Engineer: The target is bacterial formamidopyrimidine-DNA glycosylase: MPELPEVETVRRALAQHLCGQEVTAVQVLNPRLRMAVDARALAGLVGLPLQAVNRRGKYLLLLFSGRILVCHLGMSGRFSLSLPGEELPAHTHVVFAFTSRQRLVYVDPRRFGLLLLVDREELIPFFPLGPEPTDVSAVEQQLLVAKKRSKSPVRNVLLDQKIIAGVGNIYANEALFAAGIRPQTPMGRLTRKQISALSVALRQVIERAIAAGGTTLKDGSFRNALGDPGYFAVDLAVYDREGQPCVRCGKGIRRLVLTGRSAYFCPSCQH

The starting nanobody, numbered sequentially along its chain, is: DVQLQASGGGSVQAGGSLRLSCVASQNLNSFFFVGWYRQVPGSQRERVALINFDGTYAAGSVEGRFTISRDNAKNSIYLQMNNLKPEDSAVYYCRAFSSRSYWGQGTQVTVSS

Backbone model:
């Protein structure tokens, strides 16, 4: 499932390769996504320049002259950049052709993604999401409020998009490792010092992951996998490493299940 | 064309409860979000509660007292309003949003002290 770092990498790639170009055609090959893709609405993009690509949490916002294409990758959504004549991937839903002859291809095997064209003014009263995870002081404030109000495990608090935008299970577990905090710890049991450390660790983990995505962009290997976490993965310390040695101390990484999702931690380094 | 029919308003004493209903003319999964707004005369319409695919959101002033829910089979959106206060008195509007907004006609809620 794509998280903020993968989505930011997609944002940068789309901006770099497509901004300033006009859409020349839109093909909807399969409209079945979280909400049915409106092929007639998307046809209205033809002749419009892509002016900017913005991001809020896990949402991509493609700006077309007062129209915004709102994208969310869901669980398996990804983009590809292709040229005319190249074979389209299996599970292709939508193809956008541009004046450069590049094609932006949306692929989503599990169909939980979103492609929704809206008028810019309708998006201005956008849903409140929590702060961006790189805003250390805003994140710390949100976690201090959650300490007083929530009985949930800290890992689950980090997943709540109303508390912090764009953080999923991969980077929640990685940040908790970096901060030395066990994922099952009830939110109310965290000290203020632990909350401060977690806020800093979250920014560091997110920024490192974005930087790794930037390296992948430069070598061109990303073209068929924009938004795939496995393709842009940094060296992970704990996530999906049950039974493997901890990168700090060598002890076996442990796994437990919190509210139906796996959490990973080092039993020696995290308390 | 999308139509929203809001109902369930009325007068109630402070501390009381009401349940607002809104029936959409099409399946709720066709909308990016659905929700409830309210407006007091002379003020801007304010967001009360929303549902989208990320979950539910409620304004701080109503959190813990109001619960939004939906029934896709009935194309219906609900607002359960508990422990009502005089400051909750307003016209309540349902909204559905996809590429544009669709609004219900509003239903009056009046809470007397």
């Amino acid at each position: 499932m794509p998280e903020l770092p993968e989505v930011e990498t997609v944002r940068r790639a789309l901006a770099q390769h497509l901004c300033g170009q006009e859409v020349t055609a839109v093909q909807v090959l399969n409209p079945r996504l979280r909400m049915a893709v409106d092929a007639r609405a998307l046809a209205g993009l033809v002749g419009l320049p892509l002016q900017a690509v913005n991001r809020r949490g896990k949402y991509l916002l493609l700006l077309f002259s007062g129209r915004i294409l709102v994208c969310h990758l869901g669980m398996s959504g990804r983009f590809s950049l292709s040229l005319p004549g190249e074979e389209l991937p299996a599970h292709t839903h939508v193809v956008f052709a541009f004046t450069s002859r590049q094609r932006l291809v949306y692929v989503d095997p599990r169909r939980f993604g979103l492609l929704l064209l809206v008028d810019r003014e309708e998006l201005i009263p956008f849903f409140p999401l929590g702060p961006e995870p790189t805003d250390v002081s805003a994140v710390e404030q949100q976690l201090l409020v959650a300490k007083k109000r929530s009985k949930s495990p800290v890992r689950n608090v980090l997943l709540d998009q109303k508390i912090i935008a764009g953080v999923g299970n991969i980077y929640a577990n990685e940040a908790l490792f970096a901060a030395g905090i066990r994922p099952q710890t009830p939110m109310g049991r965290l000290t203020r010092k632990q909350i401060s450390a977690l806020s800093v660790a979250l920014r560091q983990v997110i920024e490192r992951a974005i930087a790794a995505g930037g390296t992948t962009l430069k070598d061109g290997s990303f073209r068929n996998a924009l938004g795939d976490p496995g393709y842009f993965a940094v060296d992970l310390a704990v996530y999906d490493r049950e039974g493997q040695p901890c990168v700090r101390c060598g002890k076996g990484i442990r796994r437990l299940v919190l509210t139906g999702r796996s959490a990973y931690f080092c039993p020696s380094c995290q308390h | 064309d999308v139509q929203l029919q809001a109902s369930g308003g009325g007068s109630v004493q402070a501390g009381g409860s009401l349940r607002l209903s809104c029936v959409a003319s099409q399946n709720l999964n066709s909308f990016f979000f659905v929700g409830w707004y309210r407006q007091v005369p002379g003020s801007q319409r304010e967001r009360v509660a929303l549902i989208n695919f990320d979950g539910t959101y409620a304004a701080g002033s109503v959190e813990g007292r109001f619960t939004i829910s939906r029934d896709n089979a009935k194309n219906s959106i609900y607002l359960q309003m508990n422990n009502l206060k005089p400051e909750d008195s307003a016209v309540y509007y349902c909204r559905a949003f996809s590429s544009r907004s669709y609004w219900g006609q509003g239903t009056q809620v009046t809470v007397s002290s």

Analyst: The structures and all effects on binding here are a model's predictions, with nothing measured in an assay.

Engineer: The first round is F97->L in the binder's CDR3, where phenylalanine rests against the target's V118 and E122. What happens?

Analyst: It is a predicted gain and becomes the current lead. Leucine keeps both partners, so a ring seems unnecessary here. Binder Y57 loses target K162, and the contacts do not explain the improvement.

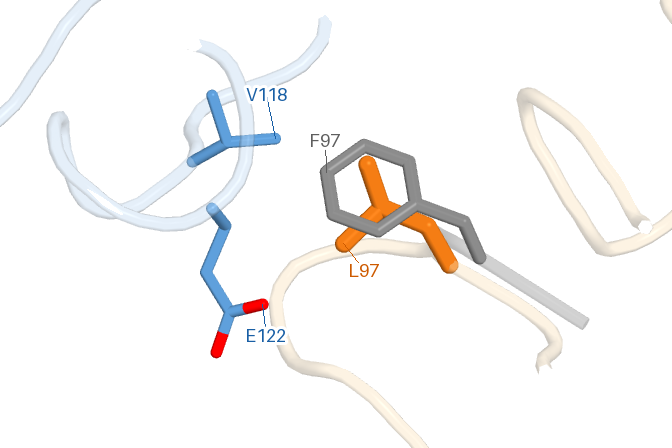
F97->L beside target V118 and E122, with the old side chain gray, the new one orange and target residues blue. Throughout, dashed lines are the polar contacts of just the one model drawn; the text counts only contacts that most of the models share.

Engineer: What about F53->I/S99->K/S101->Y?

Analyst: In CDR2, F53 lies against target R34, Y59, H72 and L114. In CDR3, S99 grazes target D38, A41 and L116 through D119, while S101 hydrogen-bonds to target E122. The result is a large predicted loss, and the binder cannot be placed reliably. No single mutation can be blamed.

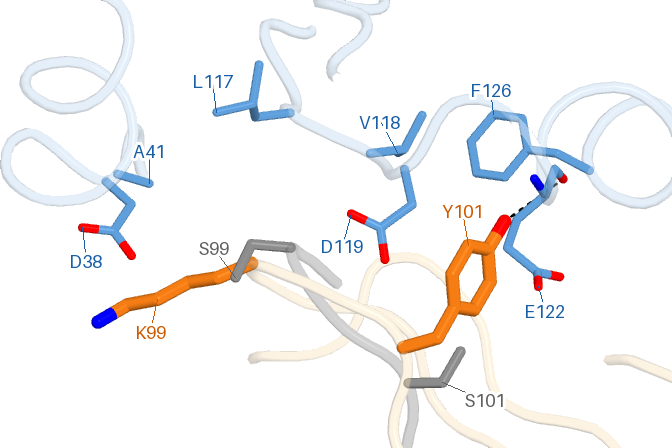
S99->K/S101->Y near target D38, V118, D119 and E122.

Engineer: N52 in CDR2 touches target P128. How does N52->W fare?

Analyst: A large predicted gain makes this the current lead. Tryptophan spreads across target Y59, F126, F127, P128 and L129, probably burying a hydrophobic patch that asparagine cannot cover. Hydrogen bonds also appear from binder R47 to the target's F126 backbone, and from the binder's F53 backbone to target R34.

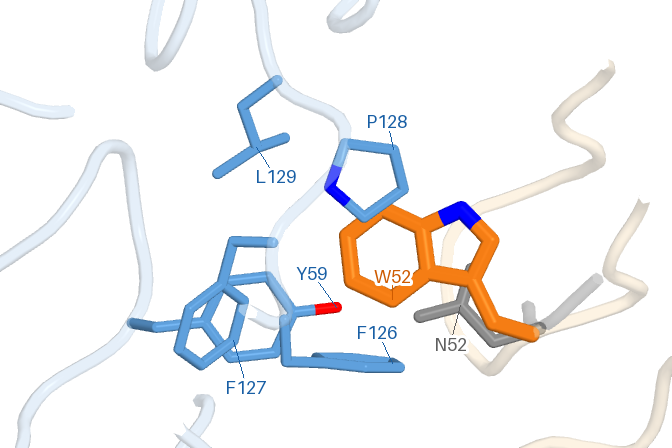
N52->W with target Y59 and F126 through L129.

Engineer: And S30->N/F53->M/S98->R?

Analyst: S30 in CDR1 skims target M35, F53 has the contacts just described, and S98 in CDR3 brushes target L116 and V118. Together they give a predicted gain, so all three enter the current lead. N30 stays peripheral, M53 holds target R34, Y59 and H72 without L114 or the backbone bond, and R98 leans on target M35. Binder F32 trades target M35 and F126 for V70, binder F33 shifts from target F126 to F127, and binder D54 reaches target Q161. The loops may sit better overall, but the credit cannot be divided.

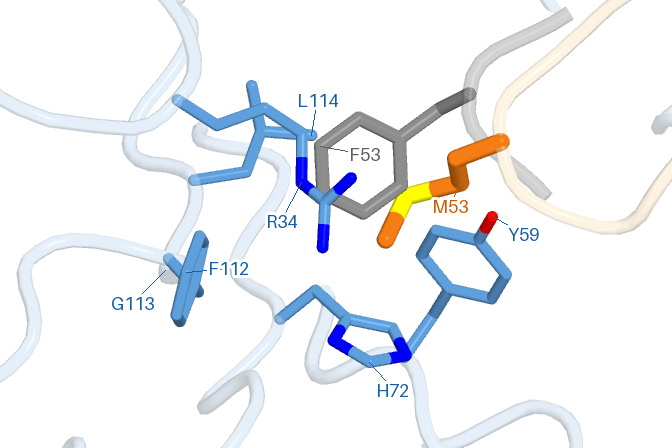
F53->M among target R34, Y59, H72 and L114.

Engineer: What does F32->L/D54->I/S101->T do?

Analyst: F32 in CDR1 nestles among target Y59, V70, L114, L116 and F127. D54 in CDR2 hydrogen-bonds to target Y59, and S101 to target E122. Replacing them brings a large predicted loss, with no trustworthy bound arrangement. Shrinking a hydrophobic anchor or disturbing those bonds could each contribute.

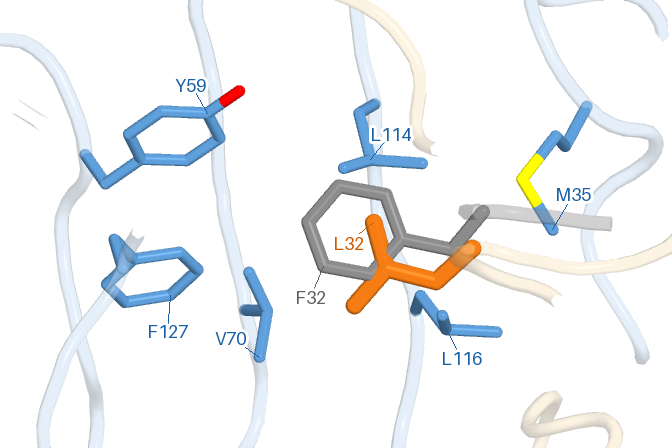
F32->L with target Y59, V70, L114, L116 and F127.

Engineer: T56 in CDR2 only grazes target K162. What comes of T56->R?

Analyst: A predicted loss. Arginine also only grazes that lysine, while the contacts of binder F32, F33 and D54 with target V70, F127 and Q161, respectively, disappear. A long, positive side chain near a lysine may unsettle the fit.

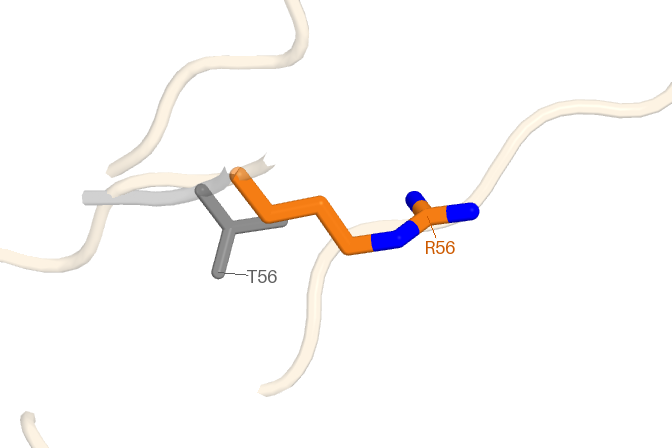
T56->R, with no target residue close enough to be drawn.

Engineer: Next is N30->R/M53->F/T56->S. N30 and T56 brush target M35 and K162, and M53 meets target R34, Y59 and H72.

Analyst: The combination is a predicted loss. R30 remains marginal, F53 regains target L114, and S56 makes a backbone hydrogen bond to target K162. However, binder F33 and D54 lose target F127 and Q161. That may offset the additions, though no mutation is isolated.

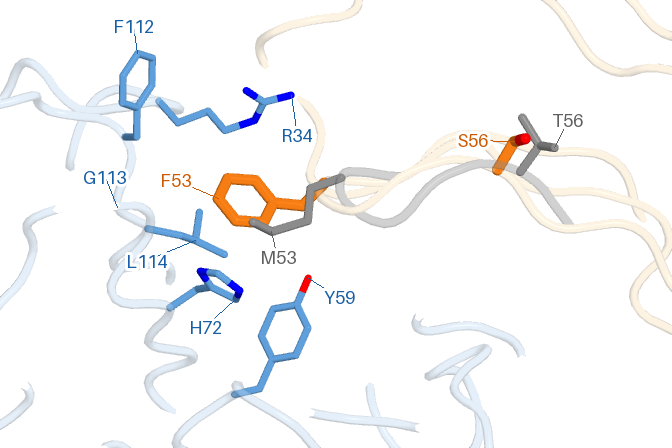
M53->F/T56->S with target R34, Y59, H72 and L114.

Engineer: What about M53->L alone, at that same site by target R34, Y59 and H72?

Analyst: That comes out as a predicted loss. Leucine keeps those partners, but neighboring binder D54 loses target Q161. Flexible, unbranched methionine may fit this partly polar site more easily.

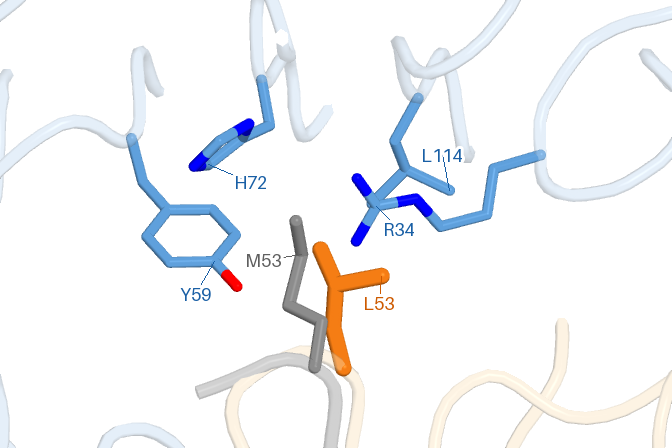
M53->L beside target R34, Y59, H72 and L114.

Engineer: How does N30->Y/R95->I/L97->W compare?

Analyst: N30 skims target M35. In CDR3, R95 forms a salt bridge with target E122 and hydrogen-bonds to its backbone, while L97 rests against it. The predicted loss is large. Y30 stays marginal and W97 reaches target L116, V118 and F126, but I95 has no stable partner. Losing the charge pair is a plausible cause, although the bulky tryptophan could also matter.

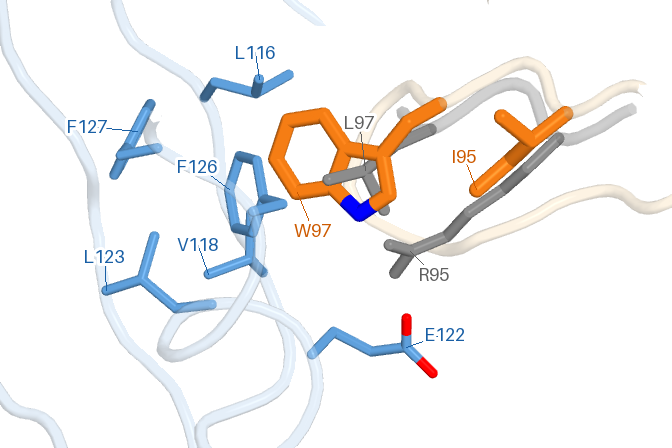
R95->I/L97->W with target L116, V118, E122 and F126.

Engineer: S99 now shares a backbone-to-backbone hydrogen bond with target D119. What happens with S99->W?

Analyst: It produces a large predicted loss. The bond disappears, and tryptophan makes only glancing contact with target D38 and L116 through D119. A small side chain probably lets the backbones approach closely enough to pair.

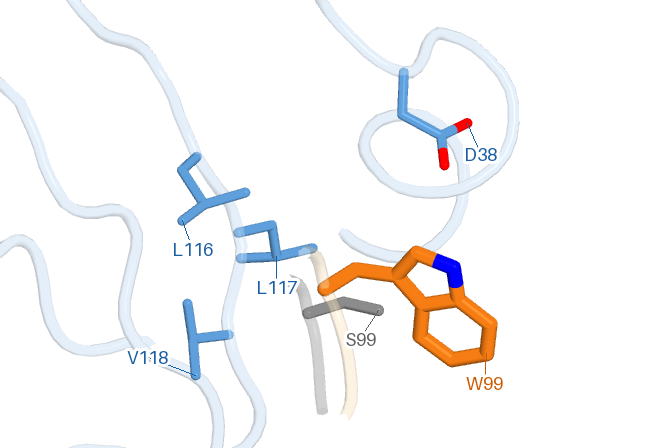
S99->W near target D38, L116, L117 and V118.

Engineer: D54 hydrogen-bonds to target Y59 and sits against both it and Q161. What about D54->G?

Analyst: Removing the side chain gives a predicted loss. Glycine hardly reaches target Y59, and the hydrogen bond is gone. Binder M53 picks up target L114, apparently without compensating.

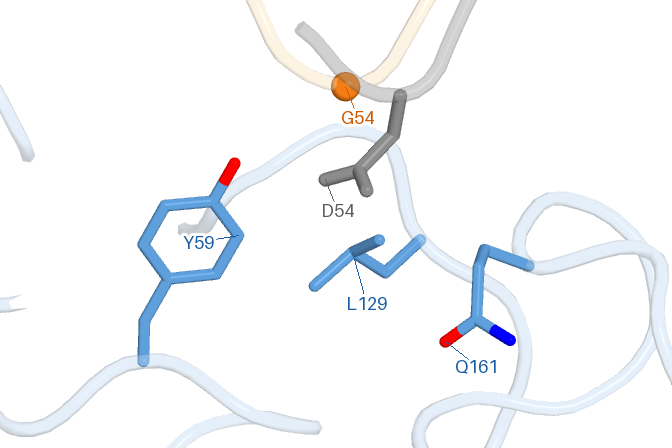
D54->G with target Y59, L129 and Q161.

Engineer: Take F32->M/L97->S/S101->G. F32 occupies the hydrophobic patch around target L114, and the other two contact target E122.

Analyst: Here there is a large predicted loss, and the complex is too uncertain for its contacts to be read. Giving up an aromatic ring, a nonpolar side chain and a hydroxyl together may remove too much support.

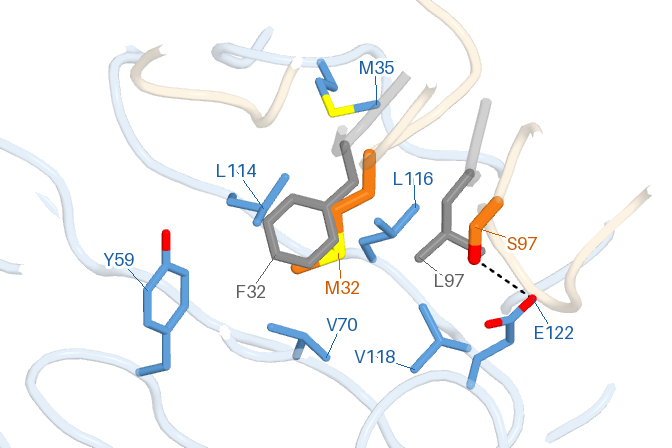
F32->M/L97->S with target Y59, L114, L116, V118 and E122.

Engineer: Y57 in CDR2 leans on target P128. Does Y57->E matter?

Analyst: Predicted binding is essentially unchanged, and the current lead keeps tyrosine. Glutamate touches target P128 and F126, suggesting that this position does not need a ring.

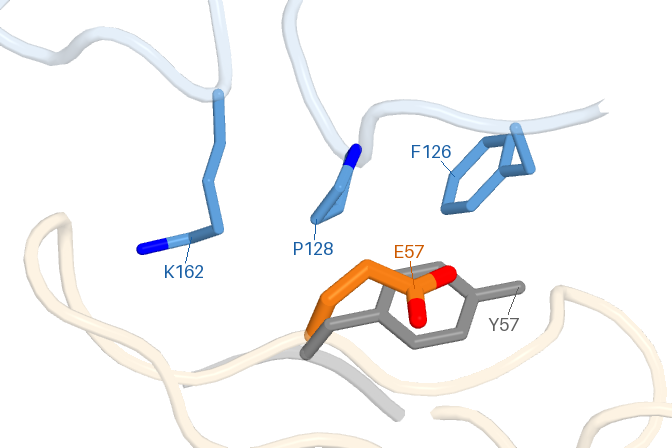
Y57->E beside target F126, P128 and K162.

Engineer: And F32->L/T56->V/S99->Y? F32 fills its hydrophobic patch, T56 skims target K162, and S99 pairs with target D119.

Analyst: They add up to a large predicted loss. L32 retains only target L116 and F127, V56 stays marginal, and Y99 meets target D38 and L116 but lacks the backbone bond. This fits the idea that position 99 needs to be small, though the reduced contact at 32 may contribute.

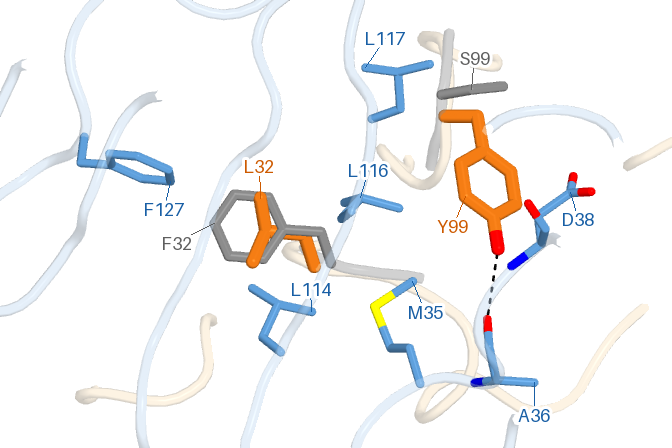
F32->L/S99->Y with target D38, L114, L116 and F127.

Engineer: N30 has only a light contact with target M35. What does N30->G do?

Analyst: It leads to a predicted loss, which the unchanged local contact does not explain. Binder F32 swaps target V70 for L123, and binder F33 and D54 lose target F127 and Q161. Glycine may loosen CDR1.

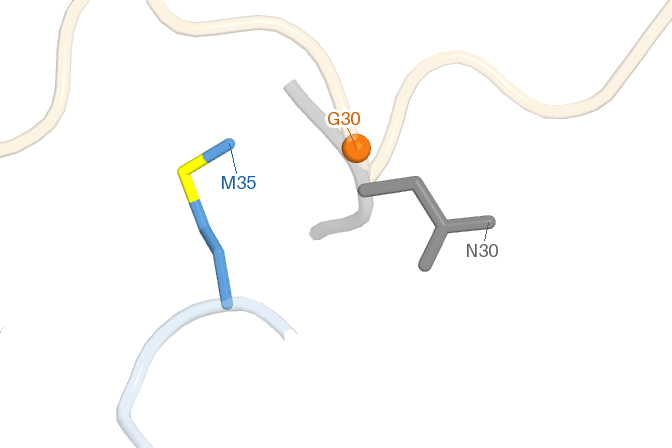
N30->G beside target M35.

Engineer: What about D54->N, changing the aspartate that bonds to target Y59 and touches Q161?

Analyst: The amide brings a predicted loss. It keeps the hydrogen bond but no longer lies snugly against target Y59 and Q161. Since glycine also falls short, aspartate's charge or precise fit probably matters beyond that bond.

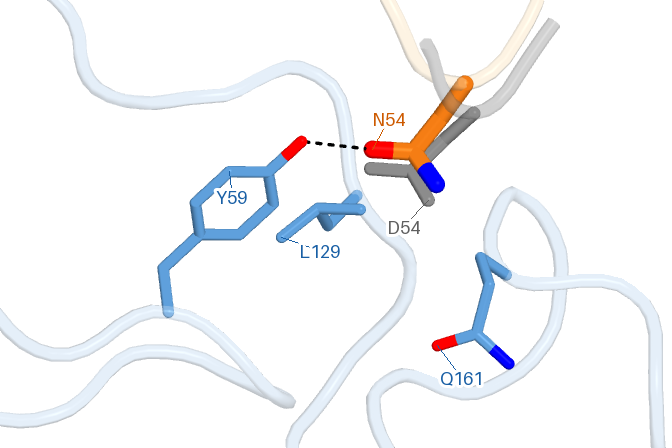
D54->N with target Y59, L129 and Q161.

Engineer: Which design is best overall?

Analyst: The one from the fourth round, carrying S30->N/N52->W/F53->M/F97->L/S98->R, a large predicted gain over the start: DVQLQASGGGSVQAGGSLRLSCVASQNLNNFFFVGWYRQVPGSQRERVALIWMDGTYAAGSVEGRFTISRDNAKNSIYLQMNNLKPEDSAVYYCRALRSRSYWGQGTQVTVSS

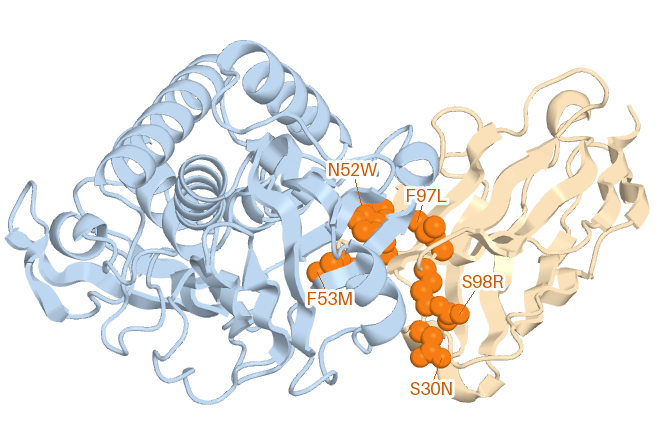
The final complex, with the target pale blue, the binder pale orange and side chains that differ from the start as orange spheres.

Engineer: So what does this target want from a binder?

Analyst: The predictions favor hydrophobic cover flanked by specific polar bonds. The clearest case is tryptophan at binder position 52, which ends up against target F127, P128 and K162. Binder F32 covers target Y59, V70, L114, L116 and F127, though it is only ever changed alongside other residues. Near target Y59, the binder does better with methionine than leucine at 53, and with aspartate than asparagine or glycine at 54.

In CDR3, they favor leucine over phenylalanine at 97 and a small residue at 99 for backbone pairing with target D119. Binder R95 and S101 hold target E122 through charge and hydrogen bonds, with support again coming only from combined mutations. Binder position 57 tolerates glutamate. The predictions argue against bulk at 99, arginine at 56 and glycine at 30, so even a residue that scarcely meets the target is not necessarily free to change.